Scientist: The target is osmotically inducible protein OsmC, from Spirochaetota.

Target sequence: MGSKTHIVAHYGVHSGKLVTDSGAAVALGHESGNFAPYELLLGGLSYCLFRTFEDIAQKMQLTYEGVDMHVDGEKREDKIATLEFCKVSLRAKGVVEQEKFKKAFDIATRYCSVYNTISKVATMSWEVQFV

Starting minibinder: NQEEENKRIERELREAIAAARKRAREKAAELQAFINSEGSKDPEELKRKSDEFKEAQDDFEAAIIELEVFKDFLAKN

A model of the two together, with the target as the first chain:
């Protein structure tokens, strides 16, 4: 049986809070500065990709100073507008072995569960810029 | 079933390792032959063959790492 994840969300009239089993919490609500629903989805994707990539980079002894991810989603023109396209644009800082970095991230896209979950409905793509 | 699918995936990954090893050996032989050839060596061609060999070595390492990643996922279940 695969791993299970559980969250609790509390909503008032103009407020919300998401809490995890570990006690992590995110403020939600209609006020400026809070996450929109799709921002939470794409944020989860970016974090899953990075955690998967990080493990692979360690196995390859690949060094880097940091990675910025820009994730852009586009909904299809349907009555229920599911995600049609999702692009991950990386800015990778301090990378010496650039081609090896790309190989590591390519493997990460195959083993990131959130990436593969979204790929069931959306066309996924990615690119990297080395800075 | 799940166990049979996992065996198929592992077989494909092991086949990818074998293919990548073969290509790395081929690029190593091409580079060595260029180095051993008579006459002056074009620096740009030497770099190109060296880069091709490094890319093949990196592909071989990546194929091995992917099998390790897959086996780690299997061990979690």
């Amino acid at each position: 049986m695969g791993s299970k994840t559980h969250i609790v969300a509390h909503y008032g009239v103009h407020s919300g809070k998401l809490v995890t089993d570990s006690g992590a919490a995110v403020a939600l609500g209609h006020e400026s500065g809070n996450f929109a629903p799709y921002e939470l989805l794409l944020g989860g994707l970016s974090y899953c990709l990075f955690r998967t990539f990080e493990d692979i980079a360690q196995k390859m002894q690949l060094t880097y100073e940091g990675v910025d991810m820009h994730v852009d989603g586009e909904k299809r023109e349907d009555k229920i507008a599911t995600l049609e396209f999702c692009k991950v644009s990386l800015r990778a800082k301090g990378v010496v072995e650039q081609e090896k970095f790309k190989k590591a991230f390519d493997i990460a896209t195959r083993y990131c569960s959130v990436y593969n979950t979204i790929s069931k409905v959306a066309t996924m793509s990615w690119e990297v810029q080395f800075v | 079933n799940q166990e049979e699918e996992n065996k198929r995936i592992e077989r494909e990954l092991r086949e990818a390792i074998a293919a990548a090893r073969k290509r790395a050996r081929e690029k190593a032989a091409e580079l060595q032959a260029f180095i051993n050839s008579e006459g002056s060596k074009d620096p740009e061609e030497l770099k190109r063959k060296s880069d091709e060999f490094k890319e093949a070595q990196d592909d071989f390492e990546a194929a091995i790492i992917e099998l390790e990643v897959f086996k780690d996922f299997l061990a979690k279940n």

Everything said here about structures and binding comes from computational prediction rather than measurement.

What does D58N do in the binder?

Colleague: It gives a predicted loss. D58, on the binder's second helix, rests against target K103, close to the like charge of target E97. Removing its charge might seem helpful, but asparagine only grazes K103, and the salt bridge from binder K54 to E97 disappears. The starting design remains the template.

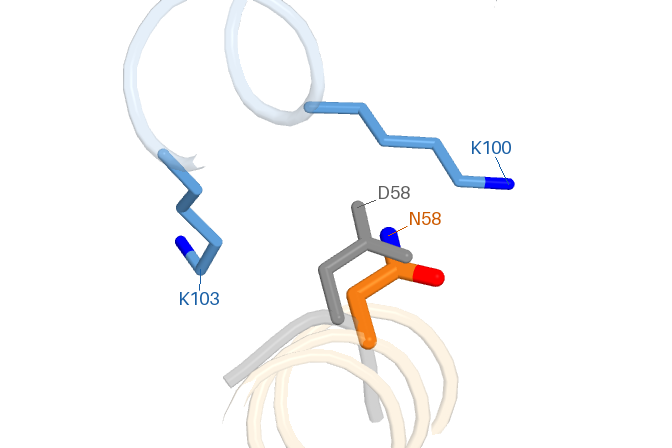
D58N beside target K100 and K103, with the old side chain in gray, the new one in orange and target residues in blue. Only one of the repeated predictions is pictured each time, with dashes for its possible hydrogen bonds; the text goes by what most predictions agree on, which may be fewer bonds.

Scientist: What about F70Y, farther along that helix?

Colleague: That is predicted to be neutral. Either ring lies against target Y111, and the added hydroxyl finds no new partner. The template keeps F70.

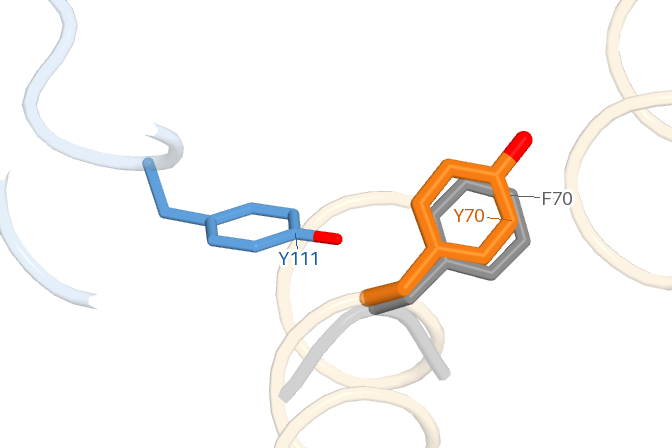
F70Y beside target Y111.

Scientist: How does D59W fare?

Colleague: It brings a large predicted loss. Binder D59 forms a salt bridge with K103, on a target helix. Tryptophan can lean on that lysine but cannot pair with its charge, and binder E55 and D58 lose their contacts with it too. Bulk seems a poor substitute for an acid here.

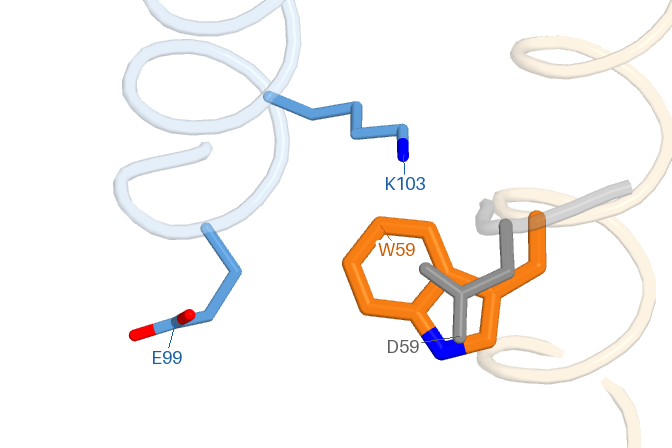
D59W with target E99 and K103.

Scientist: And the double mutation D58E/E66A?

Colleague: It is predicted to be strongly deleterious. In the template, D58 touches target K103, while E66 lies against target I107 and Y111, forms a salt bridge with target R110 and hydrogen-bonds to Y111. The variant cannot be placed reliably on the target. Alanine could make neither polar interaction, a plausible cause, although the longer acid at 58 may contribute.

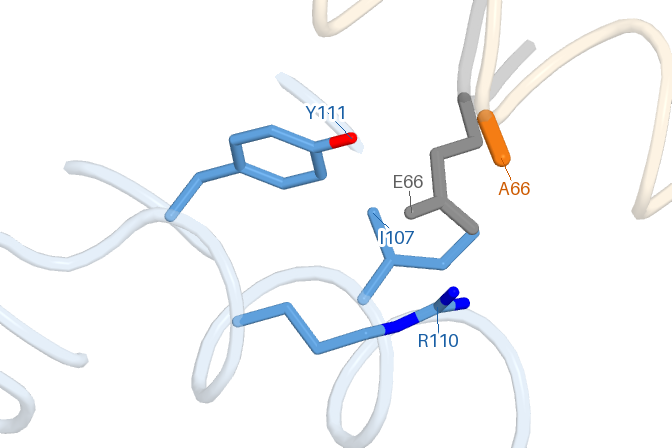
E66A with target I107, R110 and Y111.

Scientist: What happens with D58M/D59P?

Colleague: A large loss is predicted. Methionine preserves the contact of position 58 with target K103, but proline gives up the D59 salt bridge and finds no lasting partner. Binder K54 and E55 also lose their bridges, to target E97 and K103, though binder E68 gains one to target K59. Proline lacks the backbone hydrogen-bond donor a helix uses, so it may distort this stretch, but the two mutations' effects are not separated.

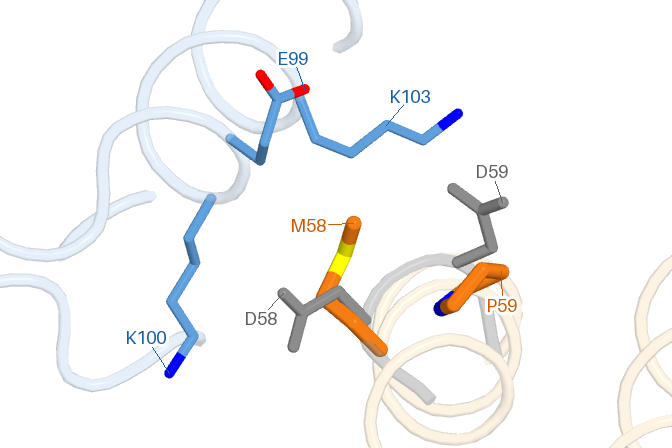
D58M/D59P with target E99, K100 and K103.

Scientist: How about A62F/E66D?

Colleague: That pair is predicted to be highly deleterious. Binder A62 sits against target K103, and E66 reaches target I107, R110 and Y111. With both changed, no dependable binding arrangement emerges. Phenylalanine may crowd a tight space, and aspartate may be too short to reach the partners of glutamate. Either could be responsible.

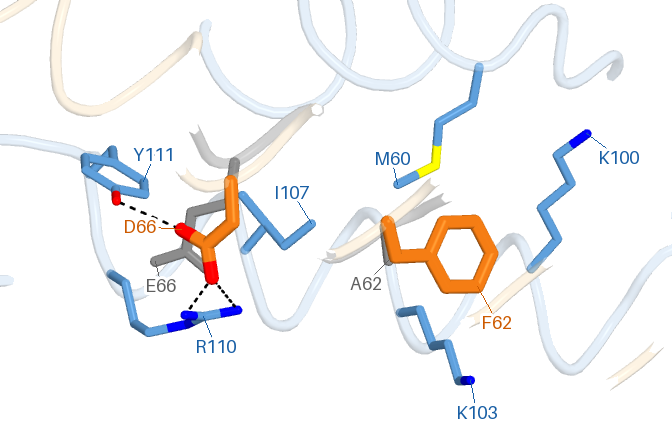
A62F/E66D with target M60, K100, K103, I107, R110 and Y111.

Scientist: What comes of K54R/V69R?

Colleague: The result is a large predicted loss. Binder K54 pairs with E97 in a target loop, and binder V69 nestles among target I56, K59 and Y111. The variant's position on the target is uncertain, so its contacts are unknown. Arginine at 54 keeps the charge, whereas at 69 it would push a long, positive side chain into a largely nonpolar spot beside a lysine. That makes V69R the likelier cause, on chemical grounds alone.

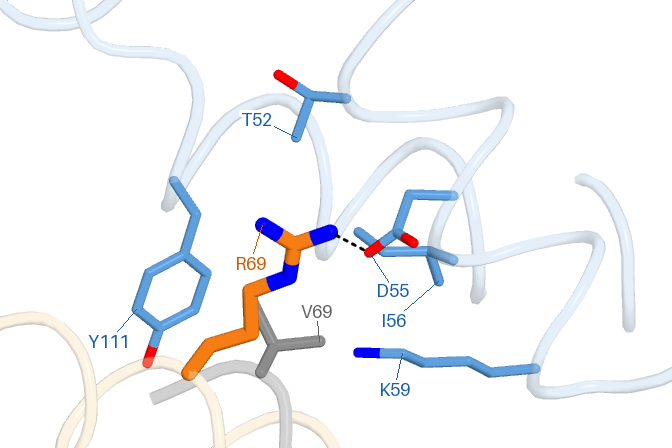
V69R with target T52, D55, I56, K59 and Y111.

Scientist: What does F73Y do?

Colleague: Essentially no change is predicted. Neither phenylalanine nor tyrosine holds a consistent contact with the target from this spot late in the second helix. The template is still the starting design.

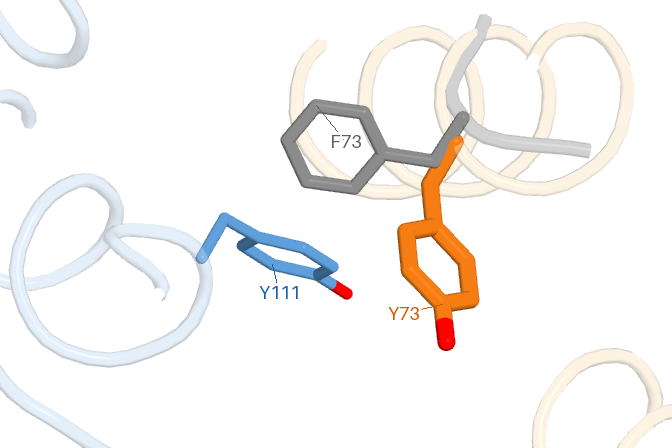
F73Y with target Y111.

Scientist: And F73R?

Colleague: That is a predicted gain. Where phenylalanine has no stable partner, arginine donates a hydrogen bond to the backbone of target Y111. Its flexible reach and polar tip probably supply what neither aromatic ring does. This variant becomes the template.

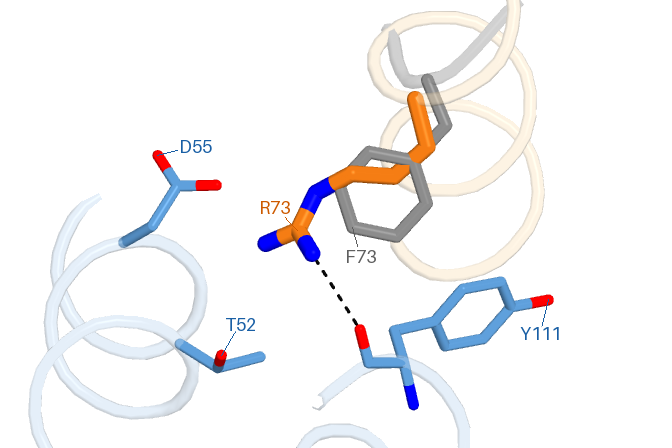
F73R with target T52, D55 and Y111.

Scientist: How does E66R compare with that template?

Colleague: It is predicted to be severely deleterious. The glutamate that engages target I107, R110 and Y111 is gone, and the complex has no trustworthy arrangement. Arginine would face R110 with a like charge, presumably turning attraction into repulsion. As a single mutation, it shows that position 66 matters in its own right.

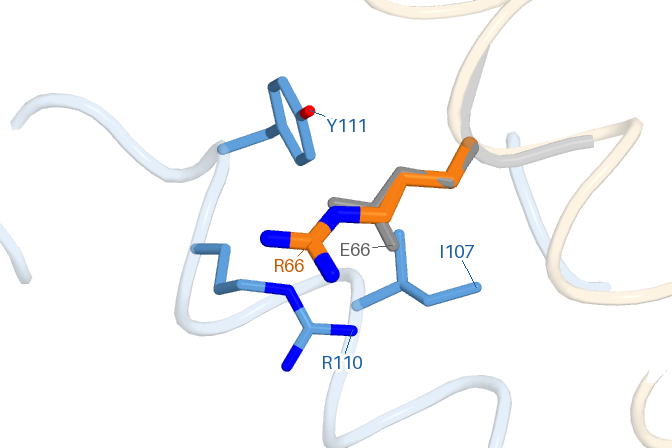
E66R, laid onto the earlier design's pose, with target I107, R110 and Y111.

Scientist: What about I65V/D72E?

Colleague: Together they are predicted to be beneficial. Valine touches target K59 and M60, as isoleucine does. Glutamate, like aspartate, bridges to target K59 while sitting near the negative target D55. The differences lie elsewhere: binder D58 now meets target K100 and binder E61 meets M60, while binder A62 and V69 ease away from target K103 and I56, respectively. The helix may settle a little differently, but neither mutation can take the credit alone. Both enter the template.

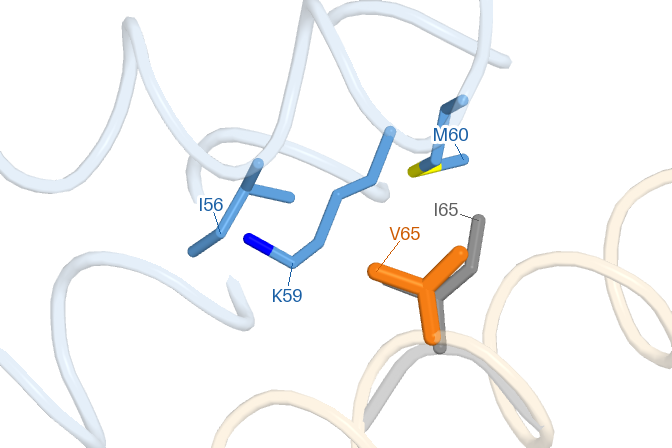
I65V with target I56, K59 and M60.

Scientist: How does A62D/R73Y turn out?

Colleague: It gives a large predicted loss. In this template A62 only brushes target M60, K103 and I107, and R73 only skims target T52, D55 and Y111. Aspartate contacts M60 and bridges to target K100 and K103, while tyrosine rests on Y111. However, binder K54 and E55 lose their salt bridges, and binder D58 leaves K100. The new acid may compete for lysines already engaged, though removing R73 could also matter. New contacts at mutated positions need not improve the whole interface.

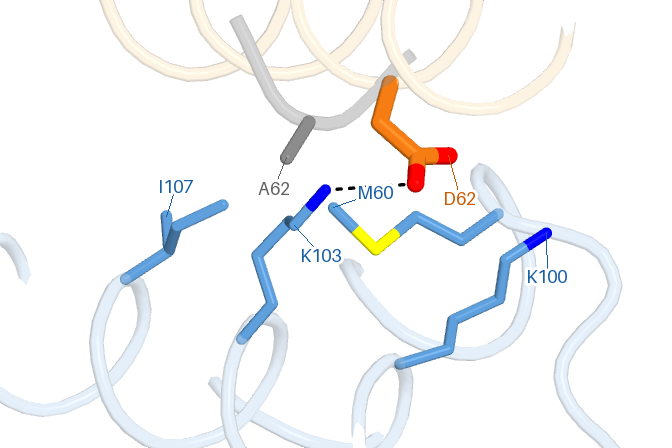
A62D with target M60, K100, K103 and I107.

Scientist: What is the effect of N77K?

Colleague: It is predicted to be neutral. At the binder's nonhelical tip, asparagine lightly touches target M1 and G2, and lysine just grazes M1. Binder E68 loses a contact with target K59 at no evident cost. The template keeps N77.

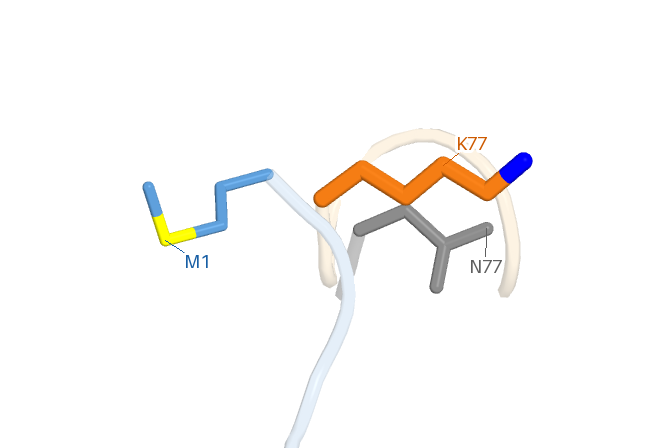
N77K beside target M1.

Scientist: And E55D in the binder?

Colleague: A gain is predicted. Both acids form a salt bridge with target K103, and binder A62 now sits against target M60. The shorter side chain may hold the lysine with less flexibility to give up, though the contacts do not settle the reason. E55D is carried into the template.

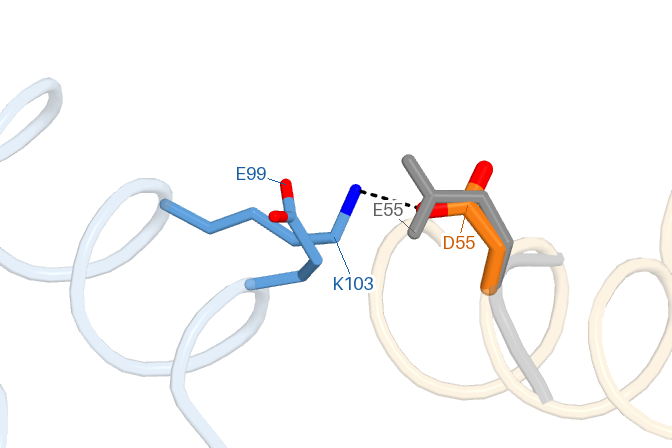
E55D with target E99 and K103.

Scientist: What happens with D58V?

Colleague: It is predicted to be strongly deleterious. Binder D58 lies against target K100 and K103, but valine retains only K100. The bridges from binder K54 to target E97 and from binder D55 to K103 vanish, as does the contact of binder E68 with target K59. Taken with D58N, this suggests that a negative charge near those lysines outweighs any repulsion from E97.

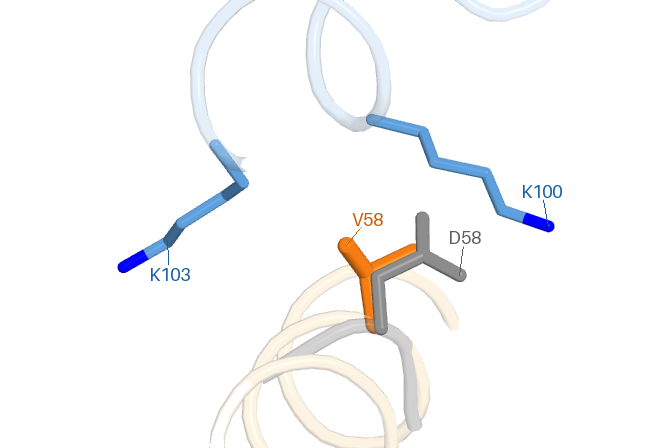
D58V with target K100 and K103.

Scientist: How does D59Q fare?

Colleague: It brings a large predicted loss. The aspartate's salt bridge to target K103 gives way to a glancing touch from glutamine. Since tryptophan also fares badly here, the position appears to need the charge itself.

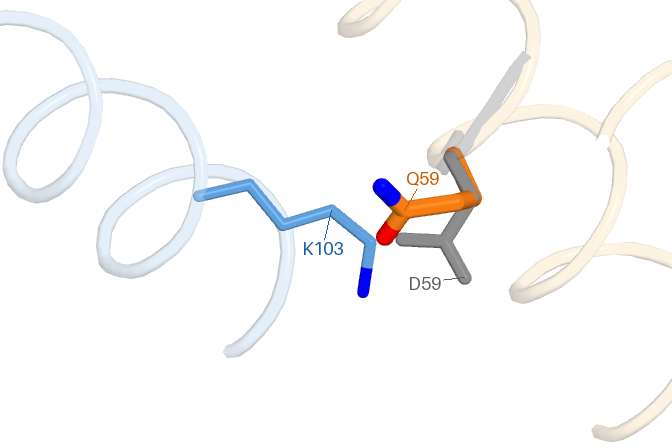
D59Q beside target K103.

Scientist: Which design is best overall?

Colleague: The template carrying E55D/I65V/D72E/F73R, which shows a large predicted gain over the start and a confidently modelled interface.

Its sequence is: NQEEENKRIERELREAIAAARKRAREKAAELQAFINSEGSKDPEELKRKSDEFKDAQDDFEAAIVELEVFKERLAKN

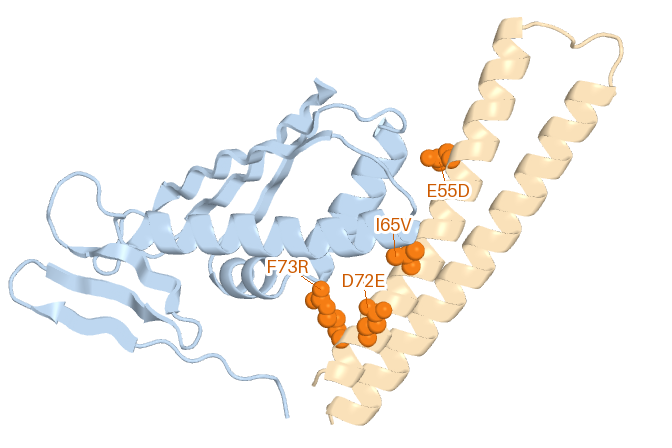
The whole final complex, with the target in pale blue, the binder in pale orange and side chains that differ from the start as orange spheres.

Scientist: So what does this target want from a binder?

Colleague: The predictions favor a helix that offers acids to the target's basic residues. Binder D55 and D59 pair with target K103, with binder D58 alongside. Binder E61, E66 and E72 pair with target K100, R110 and K59, respectively, and E66 also hydrogen-bonds to target Y111. In the opposite direction, binder K54 meets target E97.

Between these charges, small nonpolar side chains are favored: binder A62 and V65 against target M60, and binder V69 against target K59 and Y111. That tyrosine accepts either phenylalanine or tyrosine at binder position 70, and its backbone offers a hydrogen bond to arginine at 73.

The predictions argue against removing the acids at binder positions 58 and 59, or reversing the charge at 66. Less certainly, because the evidence comes from paired mutations, they also disfavor a shorter side chain at 66, proline within the helix, bulk or charge at 62, and arginine at 69.